# A nanobody against an ArnR1-like winged helix-turn-helix protein

The target was an ArnR1-like winged helix-turn-helix domain-containing protein from a Candidatus Bathyarchaeota archaeon.

Target sequence: MLSSKGKFSFQQRSRIDIIACILENSKGGSRKTKIIYKCNLSFSQFNLYRNYLAENGLLNVLELNDGAEIFEITDKGREFLKDYKRVKDALNEKRI

Starting nanobody, numbered sequentially along the chain: EVQLVESGGGLVQAGGSLRLSCVASGIDVSKQLMAWYRQPPGNERDWVATIVQDYIKYADSVKGRFTVSRDNAKNTLYLQMNSLEPEDTATYYCWDNNTDIWGQGTLVTVSS

All structures and binding effects described here are computed estimates that only experiments could confirm.

## Around the target's glycine loop

The first design carried L33I in the binder's CDR1, and the modelled interface deteriorated sharply. Leucine had rested against the target's loop residues G29 and S30 and its strand residue I70, whereas the isoleucine variant could not be placed reliably. These side chains are isomers, which suggests that shape mattered: branching next to the backbone may fit poorly against this loop. The starting nanobody remained the parent sequence, the best design so far and the basis for the next.

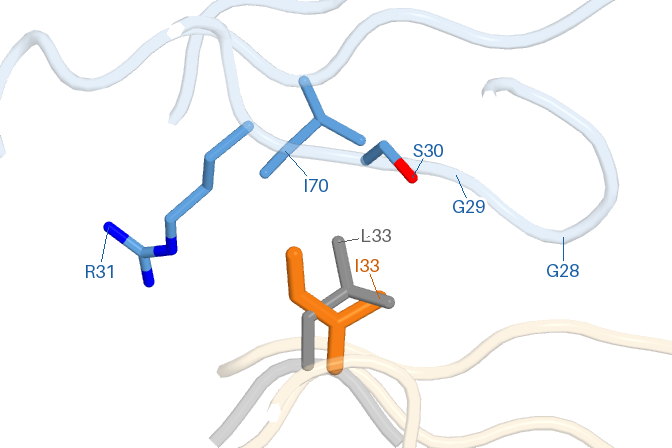
L33I beside target G28, G29, S30, R31 and I70, with the old side chain in gray, the new one in orange and target residues in blue. The close-ups each come from a single predicted structure, whose polar contacts are dashed; the description keeps to bonds found in a majority of the models.

With T50E in CDR2, the modelled interaction got much weaker. Threonine had lain against target G28 and hydrogen-bonded to its backbone; with glutamate, no dependable binding geometry emerged. Glycine lets a partner approach closely, probably leaving little room for a longer, charged side chain. T50 was retained.

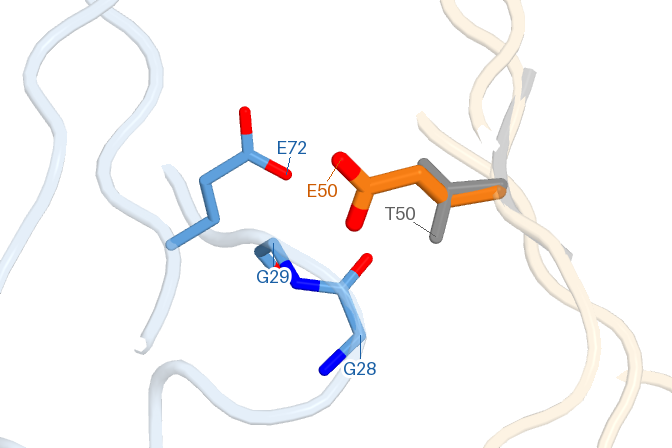
T50E overlaid on the parent sequence's pose, near target G28, G29 and E72.

The CDR3 substitution N97T caused a large deterioration of the modelled interface and was discarded. Asparagine had nestled against target S30 and hydrogen-bonded to it and to the backbone of target R31, while its own backbone bonded to target K34. The variant's position on the target was uncertain. Threonine is also polar, but it probably could not reproduce the reach and bonding geometry of the amide.

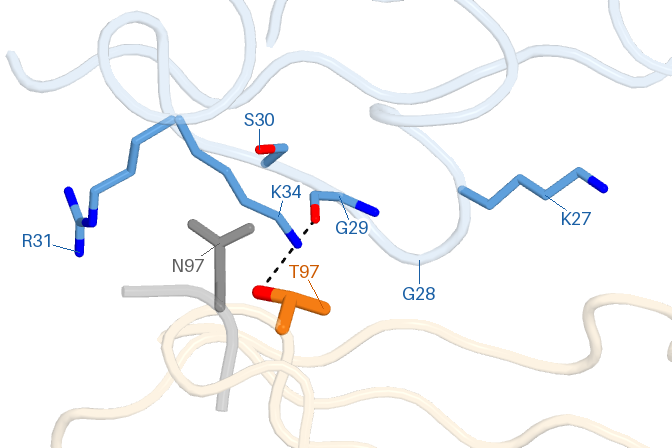
N97T with the target's K27 to R31 loop and K34.

## The strand surface and CDR1

The next design combined CDR2 and CDR3 substitutions, Y55L/N98E, and the modelled interface improved. Tyrosine had contacted target L62 and hydrogen-bonded to target E72. Leucine gave up that bond but lay against both L62 and L64, a plausible match of aliphatic surfaces on the target's strand. Binder K57 also stopped packing against E72.

At binder position 98, asparagine had grazed target K34, and glutamate grazed both R31 and K34, whose positive charges may have attracted it. Because the substitutions came together, neither could be credited alone. Both entered the parent sequence.

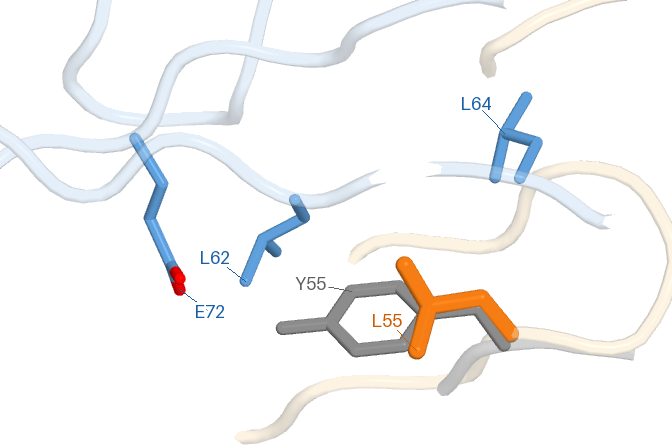
Y55L beside target L62, L64 and E72.

K31T in CDR1 left the modelled interaction essentially unchanged and was not adopted. Lysine and threonine alike hydrogen-bonded to target R31 through their backbone, a contact that need not depend on the side chain.

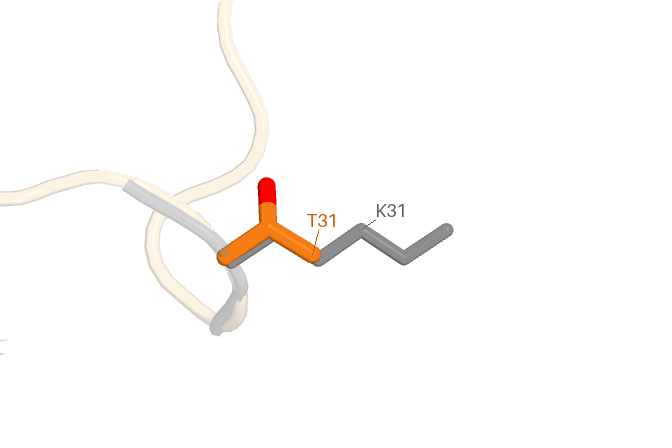
K31T, with no target residue close enough to be drawn.

When L55F was introduced in CDR2, the modelled interaction got weaker. Phenylalanine kept the contact with target L62 but lost L64, although binder K57 regained its packing against target E72. Hydrophobicity alone was apparently insufficient, and a flat ring may follow this surface less well than a branched aliphatic chain. Leucine stayed.

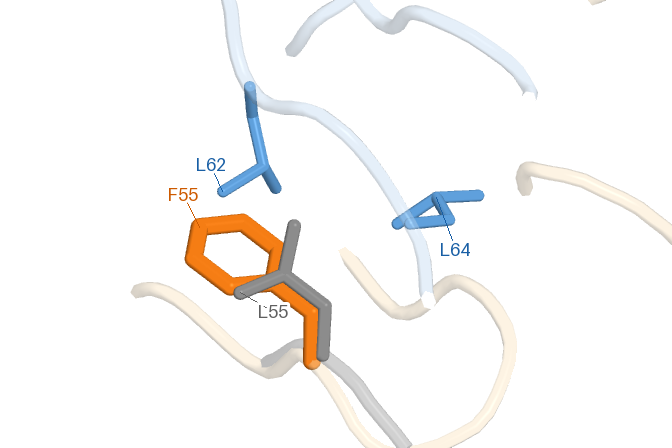
L55F beside target L62 and L64.

M34I in CDR1 improved the modelled interface and joined the parent sequence. Neither methionine nor isoleucine touched the target consistently, so the contacts did not explain the gain. An indirect effect on the neighbouring binder residue L33 was possible, but remained conjecture.

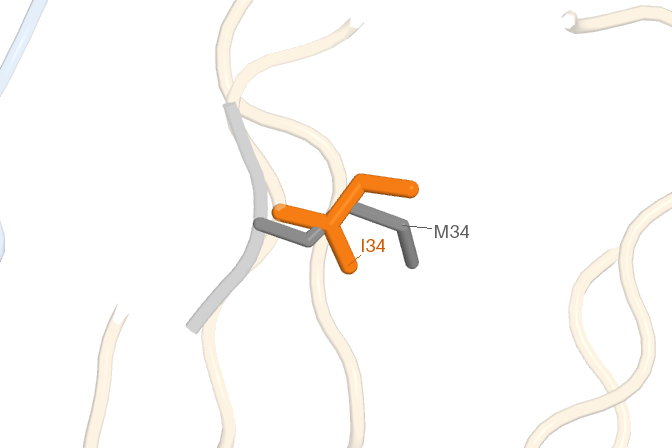
M34I, with no target residue near enough to be shown.

K31T was then tried in the parent sequence containing I34, and the modelled interface again held steady. The backbone hydrogen bond to target R31 persisted with either side chain, and lysine was kept.

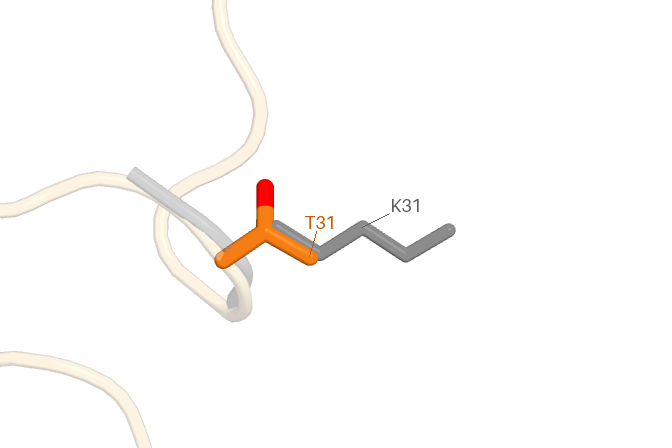
K31T in the later design, with no target residue within drawing range.

## From G29 to the helix at K34

With L33E in CDR1, the modelled interaction became far weaker. Leucine's contacts with target G29, S30 and I70 gave way to a complex that could not be predicted with confidence. Burying a carboxylate there would probably strip it of water without supplying a compensating charge. The substitution was dropped.

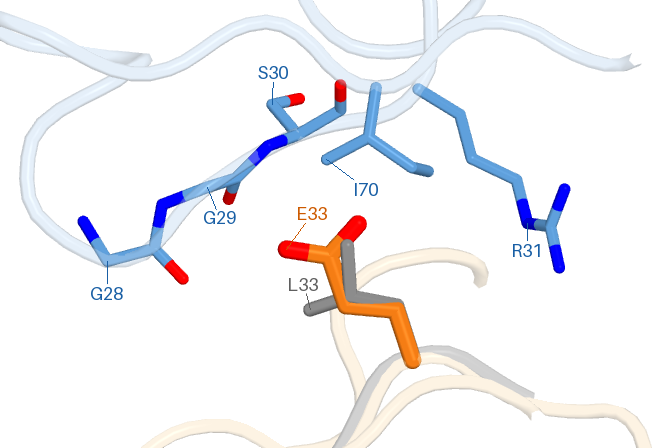
L33E superimposed on the parent sequence's pose, with target G28 to R31 and I70.

N97G in CDR3 weakened the modelled interaction. Glycine preserved the backbone hydrogen bond to target K34, but lost asparagine's bonds to target S30 and R31 and its packing against S30 and K34. Elsewhere, binder D54 gained a hydrogen bond to target N65, and binder W95 settled against target G28. Meanwhile, binder K57 lost its salt bridge to target E72, and binder D100 its packing against K34.

Taken with N97T, this suggested that the amide helped to hold the wider interface in register. Asparagine remained in the parent sequence.

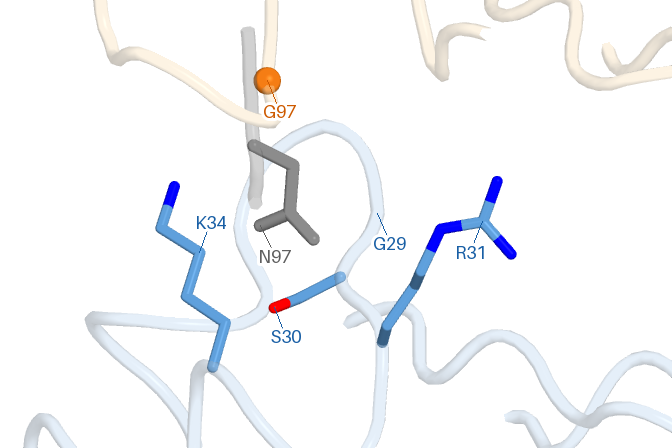
N97G near target G29, S30, R31 and K34.

The modelled interface deteriorated severely with L33Q in CDR1, which was also set aside. No reliable arrangement replaced the one in which leucine covered target G29, S30 and I70. Glutamine resembles glutamate but is neutral, so charge alone could not account for the losses at this position.

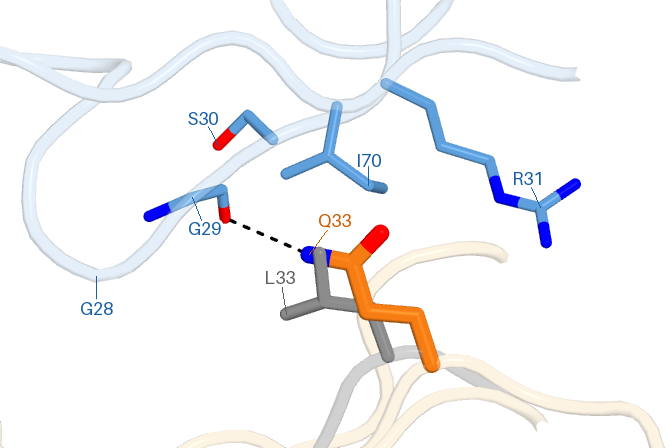
L33Q alongside target G28 to R31 and I70.

Another design placed L33F at the same site, and the modelled interaction got much weaker. Phenylalanine is nonpolar, yet the variant found no convincing position on the target, perhaps because the ring was too bulky for the space beside target G29, S30 and I70. The isoleucine, glutamate, glutamine and phenylalanine results together implied a need for leucine's particular shape as well as its hydrophobicity. L33 was kept.

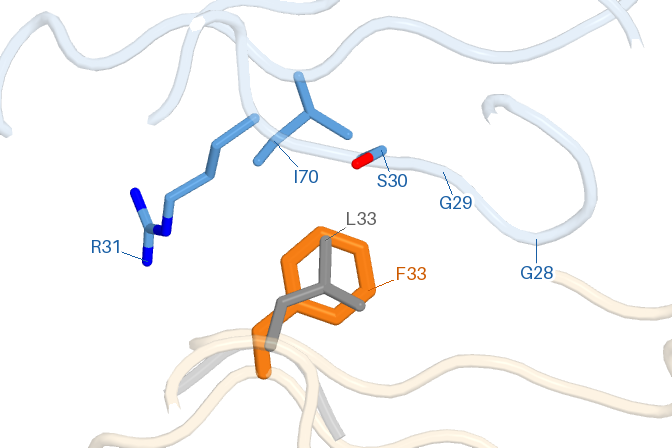
L33F shown with target G28 to R31 and I70.

Following W95Y in CDR3, the modelled interface improved, and this design became the parent sequence. Tryptophan had only brushed target G29, whereas tyrosine hydrogen-bonded to K34 on the target's helix. Binder N97 lost its backbone bond to that lysine, and binder D100 no longer packed against it. The smaller ring, with a hydroxyl able to accept a hydrogen bond, seemed to offer enough to outweigh those losses.

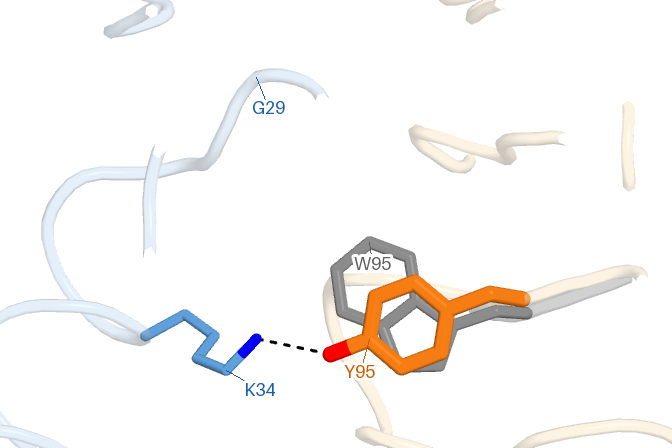
W95Y near target G29 and K34.

## The CDR2 face and the interface rim

L55N in CDR2 made the modelled interaction weaker and was not carried forward. In this parent sequence, leucine sat against target L64, while asparagine made only glancing contact with L62 and L64. A polar amide of similar size was presumably a poor partner for those hydrocarbon side chains.

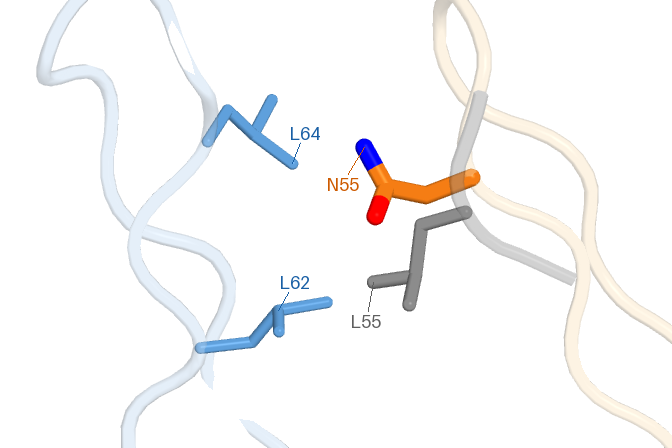
L55N next to target L62 and L64.

The adjacent substitution D54S made no appreciable difference to the modelled interface. Aspartate and serine each merely skimmed the target's loop residue N65, suggesting that the negative charge contributed little there. The parent sequence kept D54.

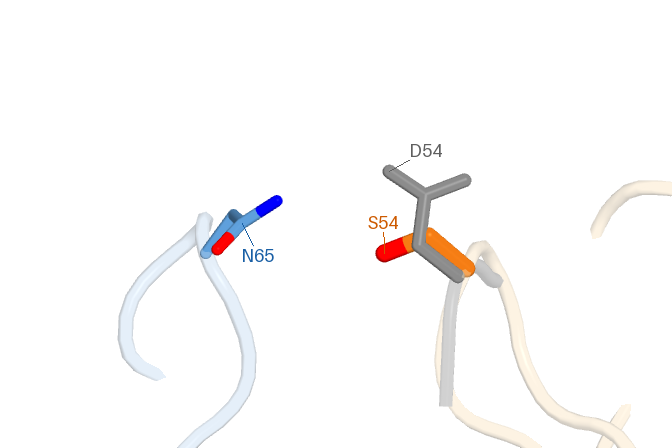
D54S beside target N65.

With K31Q in CDR1, the modelled interaction stayed about as strong as before, and lysine was retained. Glutamine made the same backbone hydrogen bond to target R31 that lysine and threonine had made, further evidence that this position contributed through its main chain.

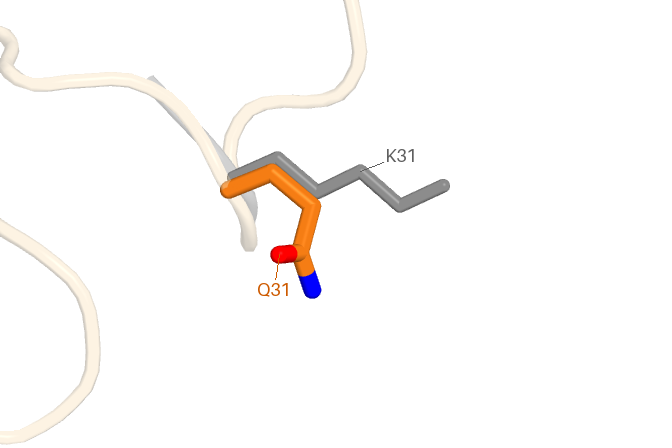
K31Q, with no target residue close enough to appear.

The modelled interaction got stronger with K57R in CDR2, and the substitution was adopted. Arginine preserved lysine's salt bridge to target E72 and added packing against target L62. Its longer side chain and broad guanidinium group probably let it serve the acidic and nonpolar sites at once. Across the interface, target K34 regained its hydrogen bond with the backbone of binder N97 and its packing with binder D100, which may also have contributed.

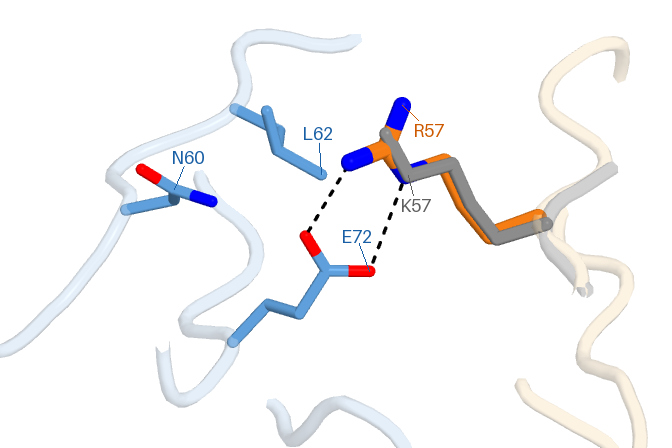
K57R with target N60, L62 and E72.

## The interface as a whole

The best design carried M34I/Y55L/K57R/W95Y/N98E. Its modelled interface was greatly improved over that of the starting nanobody and was predicted with confidence.

Final sequence: EVQLVESGGGLVQAGGSLRLSCVASGIDVSKQLIAWYRQPPGNERDWVATIVQDLIRYADSVKGRFTVSRDNAKNTLYLQMNSLEPEDTATYYCYDNETDIWGQGTLVTVSS

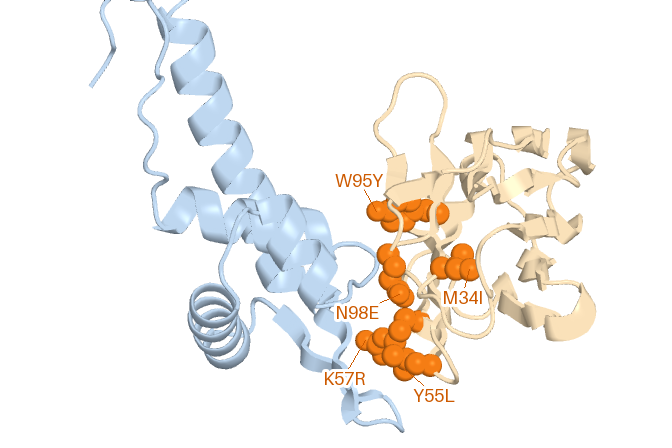
The final complex, with the target in pale blue, the binder in pale orange and the side chains that differ from the start as orange spheres.

The predictions favored a close, specific fit around the target's G28 to R31 loop. On the binder, this meant leucine at 33, a compact threonine at 50 and the asparagine amide at 97. The framework residues Y37 and W47 also met this loop, though neither was varied.

Along the target's strands, the preferred binder residues were an aliphatic leucine at 55, against L62 and L64, and arginine at 57, spanning L62 and E72. The target's basic residues were met by polar and acidic partners: binder Y95 hydrogen-bonded to K34, binder D100 formed salt bridges with K34 and K38, and binder E98 formed one with R31 in the final model, although its separate benefit was never tested. Isoleucine was favored at binder position 34 without steady target contact, while binder positions 31 and 54 tolerated the alternatives tried.

The predictions argued against polar, beta-branched or aromatic replacements for binder L33, a long acidic side chain at 50, threonine or glycine at 97, and phenylalanine or asparagine at 55.